# Editing a nanobody against Peptidase C39

The target was Peptidase C39 from Deinococcus.

Target sequence: MTAQAIVDFAPKVGMEARLYAGGSLDTVRTVIRLGLPLIARQSHIPRAGTVIPHWRVVVGYDDVRQQVYLMDPLLGDVQMSYSDFTRVWADHREQFALLYPPSWRVRAQQATG

Starting nanobody, numbered sequentially along the chain: QVQLQESGGGLVQPGGSLRLSCAASGDVSSILVMGWYRQSPGKQRELVATILRSGITDHVYSVKGRFTISRENAKNAWYLQMNSLKPEDTGVYYCHAFAIFRGESWGQGTQVTVSS

This is the structural model for those sequences.
Amino acid sequence: MTAQAIVDFAPKVGMEARLYAGGSLDTVRTVIRLGLPLIARQSHIPRAGTVIPHWRVVVGYDDVRQQVYLMDPLLGDVQMSYSDFTRVWADHREQFALLYPPSWRVRAQQATG
Amino acid sequence: QVQLQESGGGLVQPGGSLRLSCAASGDVSSILVMGWYRQSPGKQRELVATILRSGITDHVYSVKGRFTISRENAKNAWYLQMNSLKPEDTGVYYCHAFAIFRGESWGQGTQVTVSS
């Protein structure tokens, strides 16, 4: 799925989407603290020598355990260390999307400044 | 589809408490964000509180310290504990769910009346 496909999908389910690059763990913390999920573009490596671009939904984080909590449309609930999350996110220029209902637009704008 | 049903509204005096409940059914595994909104007479529906799939909560400033959103995963339910109620909290309270591939779903609303 391309980034543009997420943007094109949103209105079909009555939602809005915005695309960004250059995200960080601080971006994740800000977005999640405002109550928004963040859709991160990442590498999925099902086997050696195979890398598949993939979208995972960040739904939380834990600074004490240094874990990111994700929902993967193919794998279900997944957690990743901060180091693994940032490594597989960097492969894609830290691209992310915010997908939200229109009533959340102001909160989404606040999250990304 | 996700179906939502609220309960727990009613009439209460200022300073009192109520607990609202929302039960979800249908395609509940796709829900990412759960929440409560309210609509006061003559005003637009506004967000009150959210809880993400991970358990992280957020509350609007006007209710921080008085209202607490929580969830019970085993029952596919979330709650709004409302303490220290004020007349300005009067309104219809709606539970709300956002599911990434289904969009948003709304309950029918439950009336909360705080009489001075």

All structures and binding changes described here were computed predictions, not measurements.

1. The first step changed the binder's leucine 32 to methionine (CDR1) and leucine 52 to glutamine (CDR2). The former had touched target Pro37, the latter target Ile32, Gly35 and Val59. With both edits, predicted binding held steady, so the starting design remained the current lead. Methionine also reached target Met71, while glutamine traded some packing for a hydrogen bond to the target's Ile32 backbone, perhaps an even exchange.

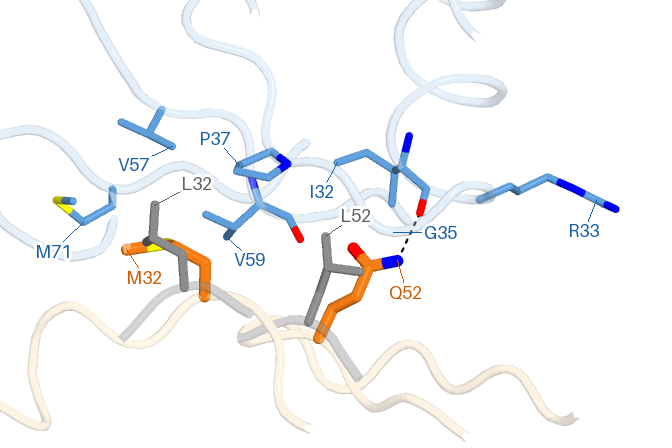
Leucine 32 to methionine and leucine 52 to glutamine near target Ile32, Pro37 and Met71, with old side chains gray, new ones orange and target residues blue. Each close-up shows one of several predicted models, with close polar atoms joined by dashes; the text counts only contacts that most of the models share.

2. Changing isoleucine 100 to valine shortened a CDR3 residue that lay against target Ile39 and Leu99. This left an equally good predicted binder and was not kept. Valine only grazed target Val57 and Leu99, but new contacts from the binder's Leu32 and Glu104 may have compensated.

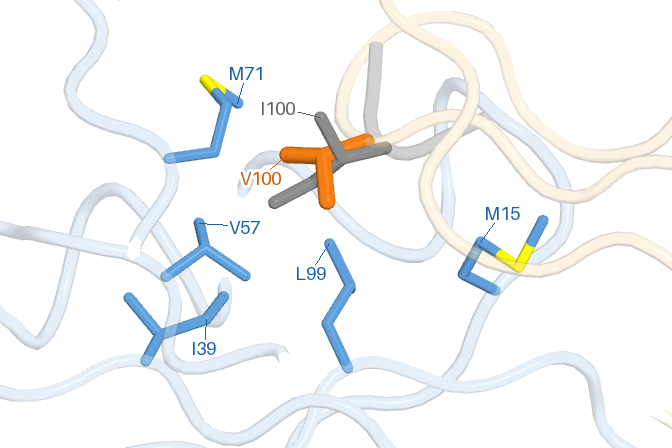
Isoleucine 100 to valine near target Ile39, Val57 and Leu99.

3. Next came leucine 52 to aspartate, at the binder's contact with target Ile32, Gly35 and Val59. The edit made predicted binding weaker and was dropped. No reliable pose emerged; burying a charge against this nonpolar patch was probably costly.

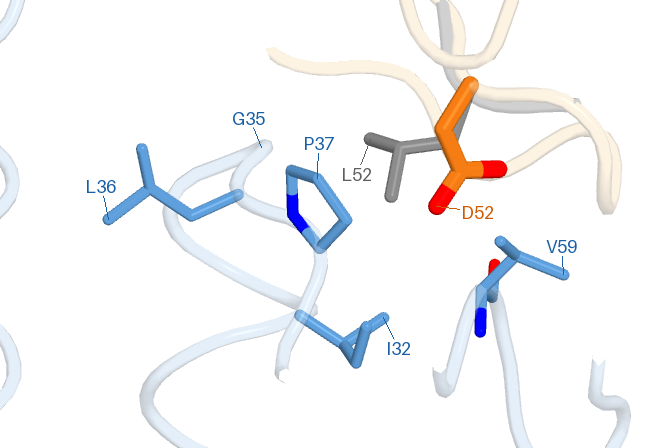
Leucine 52 to aspartate, overlaid on the earlier pose, near target Ile32, Gly35 and Val59.

4. This step combined leucine 52 to alanine, at the same patch, with glycine 103 to valine, where CDR3 brushed target Val13 and Met15. The modelled interface bound worse, and the pair was discarded. With the placement uncertain, either lost packing at 52 or a crowded loop at 103 could have been responsible.

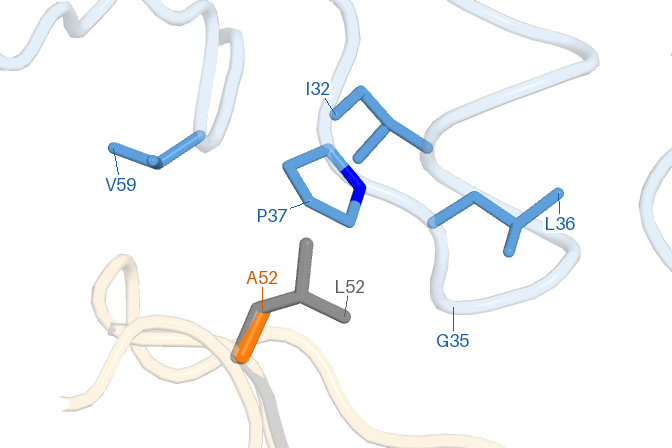
Leucine 52 to alanine, overlaid on the earlier pose, near target Ile32, Gly35 and Val59.

5. Serine 54 to alanine was tried in CDR2, where serine touched target Val59 and hydrogen-bonded to its backbone. Computed binding held level, and the current lead stayed. Alanine lost the bond but nestled against target Val59 and Tyr69, suggesting that the hydroxyl was dispensable.

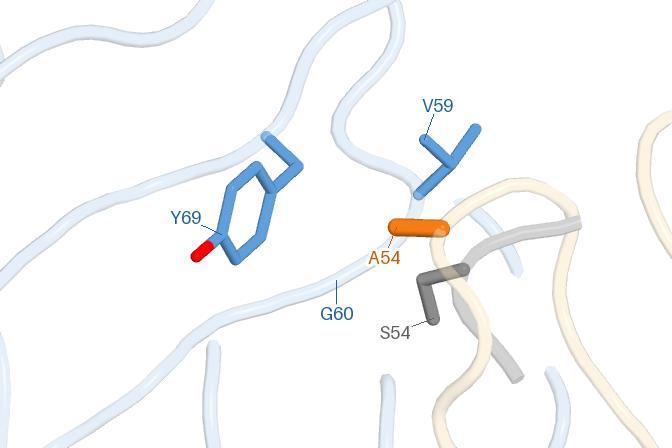
Serine 54 to alanine near target Val59 and Tyr69.

6. Two CDR2 edits followed, arginine 53 to leucine and isoleucine 56 to tyrosine. Arginine had touched target Val59 and formed a salt bridge with Asp77; isoleucine had met target Ile32, Gly60 and Tyr61. The variant was predicted to grip less firmly and was set aside. It had no dependable pose, and the lost charge pair and added bulk were both plausible causes.

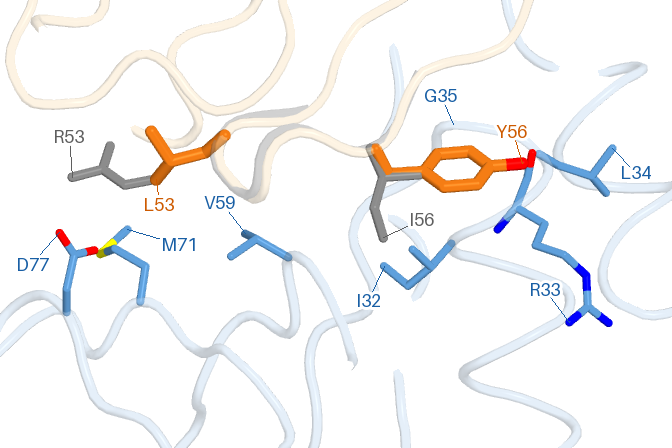
Arginine 53 to leucine and isoleucine 56 to tyrosine, overlaid on the earlier pose, near target Ile32, Val59 and Asp77.

7. Phenylalanine 98 to tyrosine added a hydroxyl to a CDR3 ring resting on target Met15, Pro37, Leu99 and Pro101. The prediction was tighter binding, and this became the current lead. Tyrosine kept most of that packing, reached target Trp104 and hydrogen-bonded to the target's Leu99 backbone. It probably satisfied a backbone polar group while preserving the ring's fit.

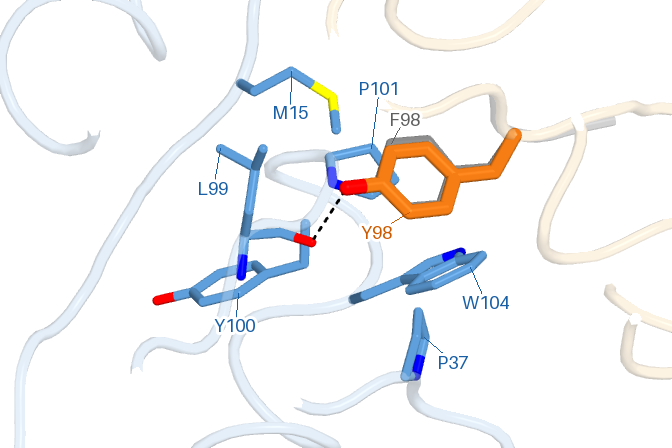
Phenylalanine 98 to tyrosine near target Met15, Pro37, Leu99 and Trp104.

8. Serine 54 to threonine added a methyl group where the binder met target Val59 and Tyr69. It left a weaker predicted binder and was not kept. No trustworthy pose was found. Since alanine had been tolerated, the likely problem was too little room for a branched side chain.

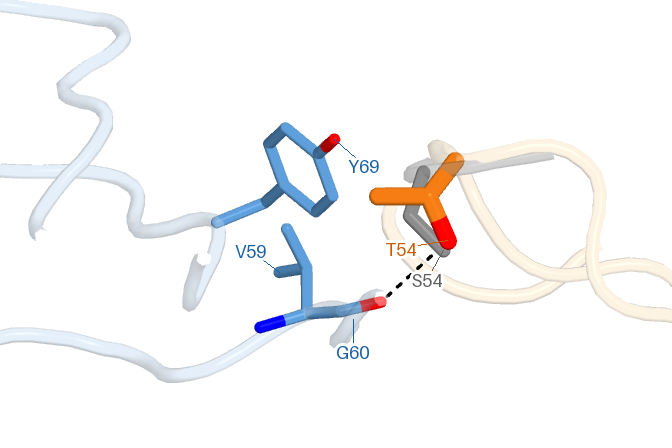
Serine 54 to threonine near target Val59, Gly60 and Tyr69.

9. Valine 33 to histidine altered a CDR1 contact with target Pro37 and Trp104. It made computed binding much weaker and was rejected. The complex could not be modelled with confidence; a larger, polar ring probably suited this nonpolar spot poorly.

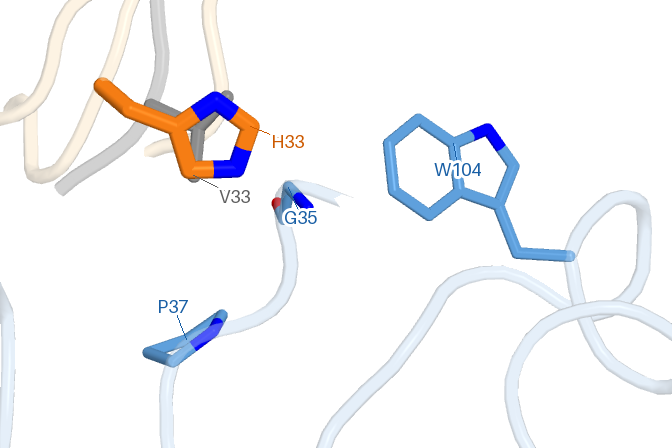
Valine 33 to histidine near target Pro37 and Trp104.

10. Valine 33 to alanine was paired with isoleucine 56 to valine, trimming residues that touched target Pro37 and Trp104, and target Ile32 and Gly60, respectively. The modelled interface bound no differently, so the current lead stood. Alanine scarcely reached target Trp104, and valine retained only target Ile32. The thinner contacts did not explain the unchanged result.

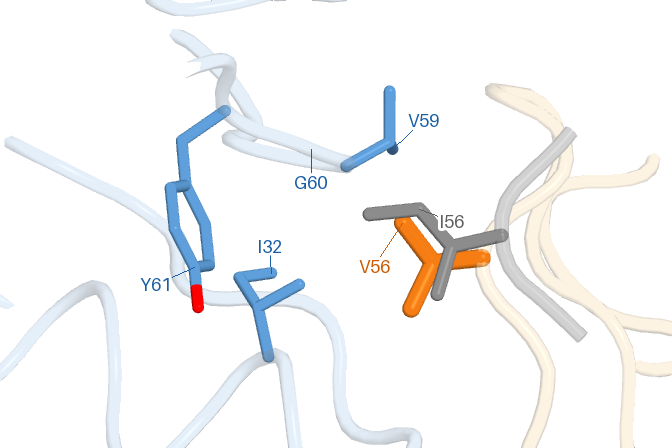
Isoleucine 56 to valine near target Ile32, Gly60 and Tyr61.

11. Leucine 32 to valine was tried with valine 33 to isoleucine. The old residues both touched target Pro37, with leucine also meeting Met71 and valine Trp104. Computed binding rose, and both edits entered the current lead. The binder's Val32 sat against target Pro37 and Val59, its Ile33 kept only Trp104, and its Phe101 gained target Ile39. This step alone could not apportion the credit.

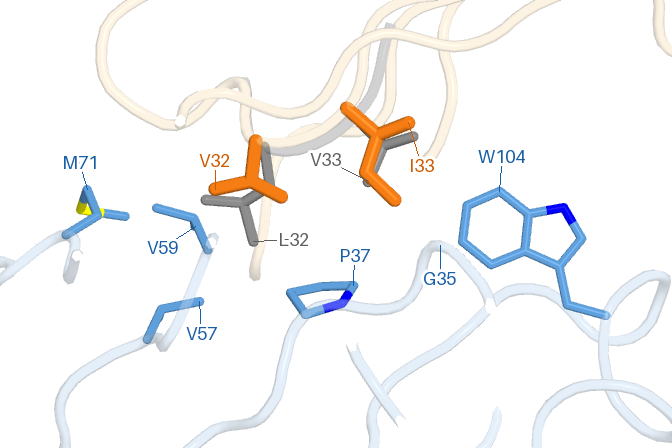
Leucine 32 to valine and valine 33 to isoleucine near target Pro37, Val59 and Trp104.

12. Valine 32 to alanine shortened the binder's contact with target Pro37 and Val59. The variant was expected to grip far less firmly and was dropped. Alanine merely skimmed target Val59 and Met71, and the binder's Ile100 lost target Leu99. In this background, the missing bulk apparently loosened neighbouring packing too.

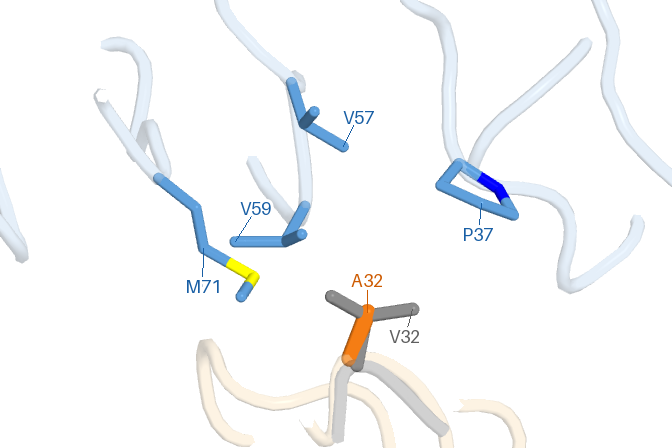
Valine 32 to alanine near target Pro37, Val59 and Met71.

13. Isoleucine 33 to valine restored the original residue where the binder touched target Trp104. Tighter binding was predicted, giving a new current lead. Valine regained target Pro37, probably fitting better without the extra carbon. This also pointed to the binder's Val32 as the source of the gain in step 11.

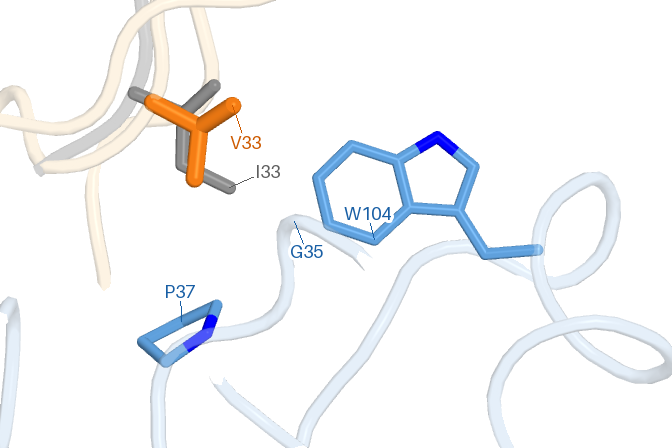
Isoleucine 33 to valine near target Pro37 and Trp104.

14. Methionine 34 to valine changed a CDR1 residue with no persistent target contact. It left an equally good binder by prediction and was not adopted. Valine likewise stayed off the target, which probably explained the indifference, although the binder's Tyr98 and Glu104 each picked up a contact.

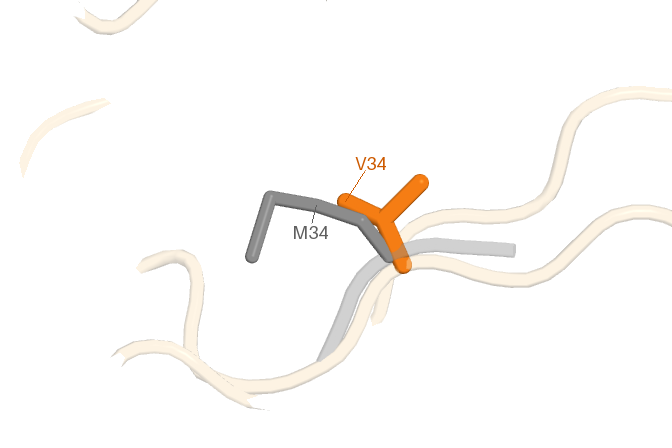
Methionine 34 to valine, with no target residue close enough to draw.

15. Valine 32 to alanine was combined with isoleucine 100 to valine. The former had touched target Pro37 and Val59, the latter target Ile39, Val57 and Leu99. Together they made predicted binding stronger and joined the current lead. Alanine again made only glancing contacts, but the binder's Val100 now met target Pro37, Ile39 and Val57, and its framework Leu47 gained target Arg107. Neither edit had helped alone, so the smaller pair may have let the loops settle together. However, position 33 had also changed since step 12.

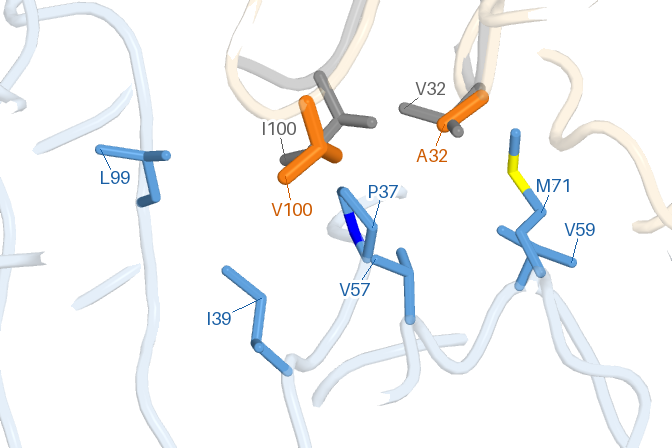
Valine 32 to alanine and isoleucine 100 to valine near target Pro37, Ile39, Val57 and Val59.

16. Leucine 52 to isoleucine came with serine 54 to aspartate. Leucine had covered target Ile32, Gly35 and Val59, while serine bonded to the target's Val59 backbone beside Tyr69. The modelled interface bound far worse, and neither edit was kept. No convincing pose remained. Charge in the cramped site at 54 was a plausible cause, as was altered branching at 52.

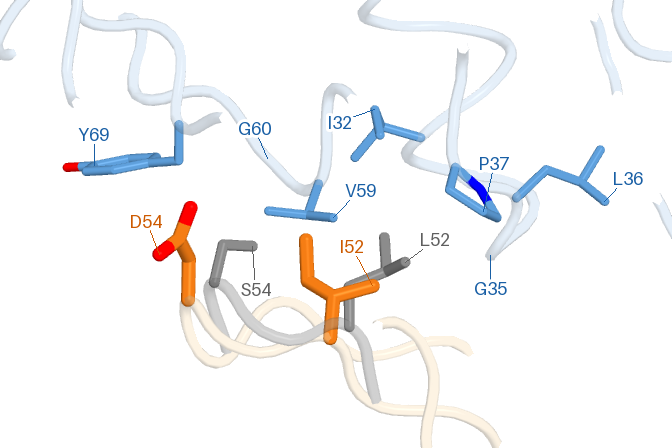
Leucine 52 to isoleucine and serine 54 to aspartate, overlaid on the earlier pose, near target Ile32, Val59 and Tyr69.

17. Serine 30 to arginine and alanine 32 to glycine were tried in CDR1, where both old residues grazed target Met71 and alanine also Val59. Computed binding dropped sharply, leaving the current lead in place. Arginine touched target Gly76 and formed a salt bridge with Asp77, glycine made no lasting contact, and the pose changed. Arginine may have competed with the binder's Arg53, or glycine may have loosened the loop.

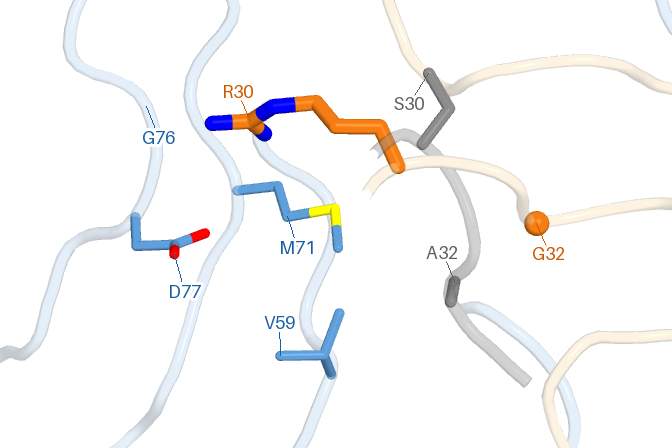
Serine 30 to arginine and alanine 32 to glycine near target Met71, Gly76 and Asp77.

18. Arginine 53 to isoleucine was paired with arginine 102 to aspartate. The first had touched target Val59 and Met71 and paired with Asp77; the second, in CDR3, had no regular contact. The variant was predicted to grip far less firmly and was discarded. Its pose was unresolved. Losing the salt bridge was a likely cause, though the charge reversal at 102 could have contributed.

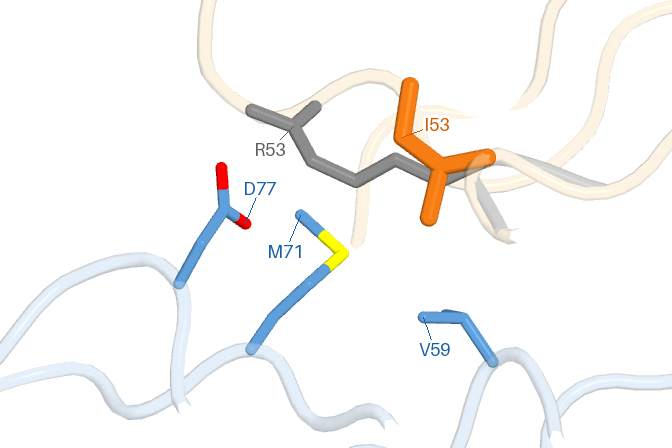
Arginine 53 to isoleucine, overlaid on the earlier pose, near target Val59, Met71 and Asp77.

The best design came from step 15 and carried leucine 32 to alanine, phenylalanine 98 to tyrosine and isoleucine 100 to valine. It was predicted to bind far better than the start, with a confidently modelled interface.

Final sequence: QVQLQESGGGLVQPGGSLRLSCAASGDVSSIAVMGWYRQSPGKQRELVATILRSGITDHVYSVKGRFTISRENAKNAWYLQMNSLKPEDTGVYYCHAYAVFRGESWGQGTQVTVSS

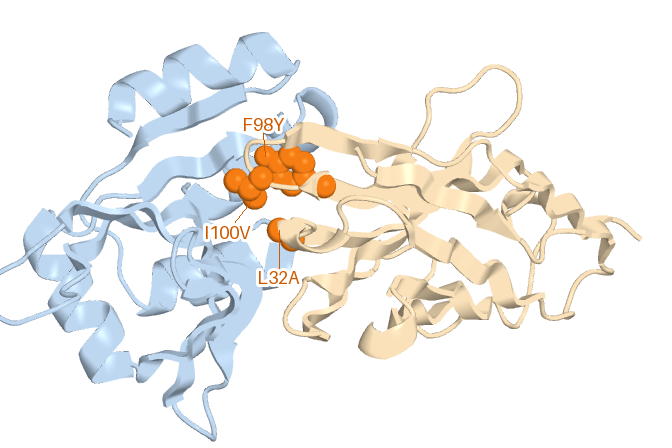
The final complex, with the target pale blue, the binder pale orange and side chains that differ from the start as orange spheres.

Overall, the predictions favored close nonpolar packing with a few well-placed polar groups. On the binder, they favored tyrosine at 98, bonding to the target's Leu99 backbone, and valine at 33, against target Pro37 and Trp104. Alanine at 32 worked alongside valine at both 33 and 100, but was costly with isoleucine at both. In CDR2, the favored pattern was leucine at 52 and isoleucine at 56 against target Ile32, serine or alanine at 54, and arginine at 53 facing target Asp77, although that arginine was never replaced alone. The binder's Phe101 and framework Tyr37 and Leu47 added contacts but went untested. The predictions argued against histidine at 33, aspartate at 52 and side chains larger than serine at 54.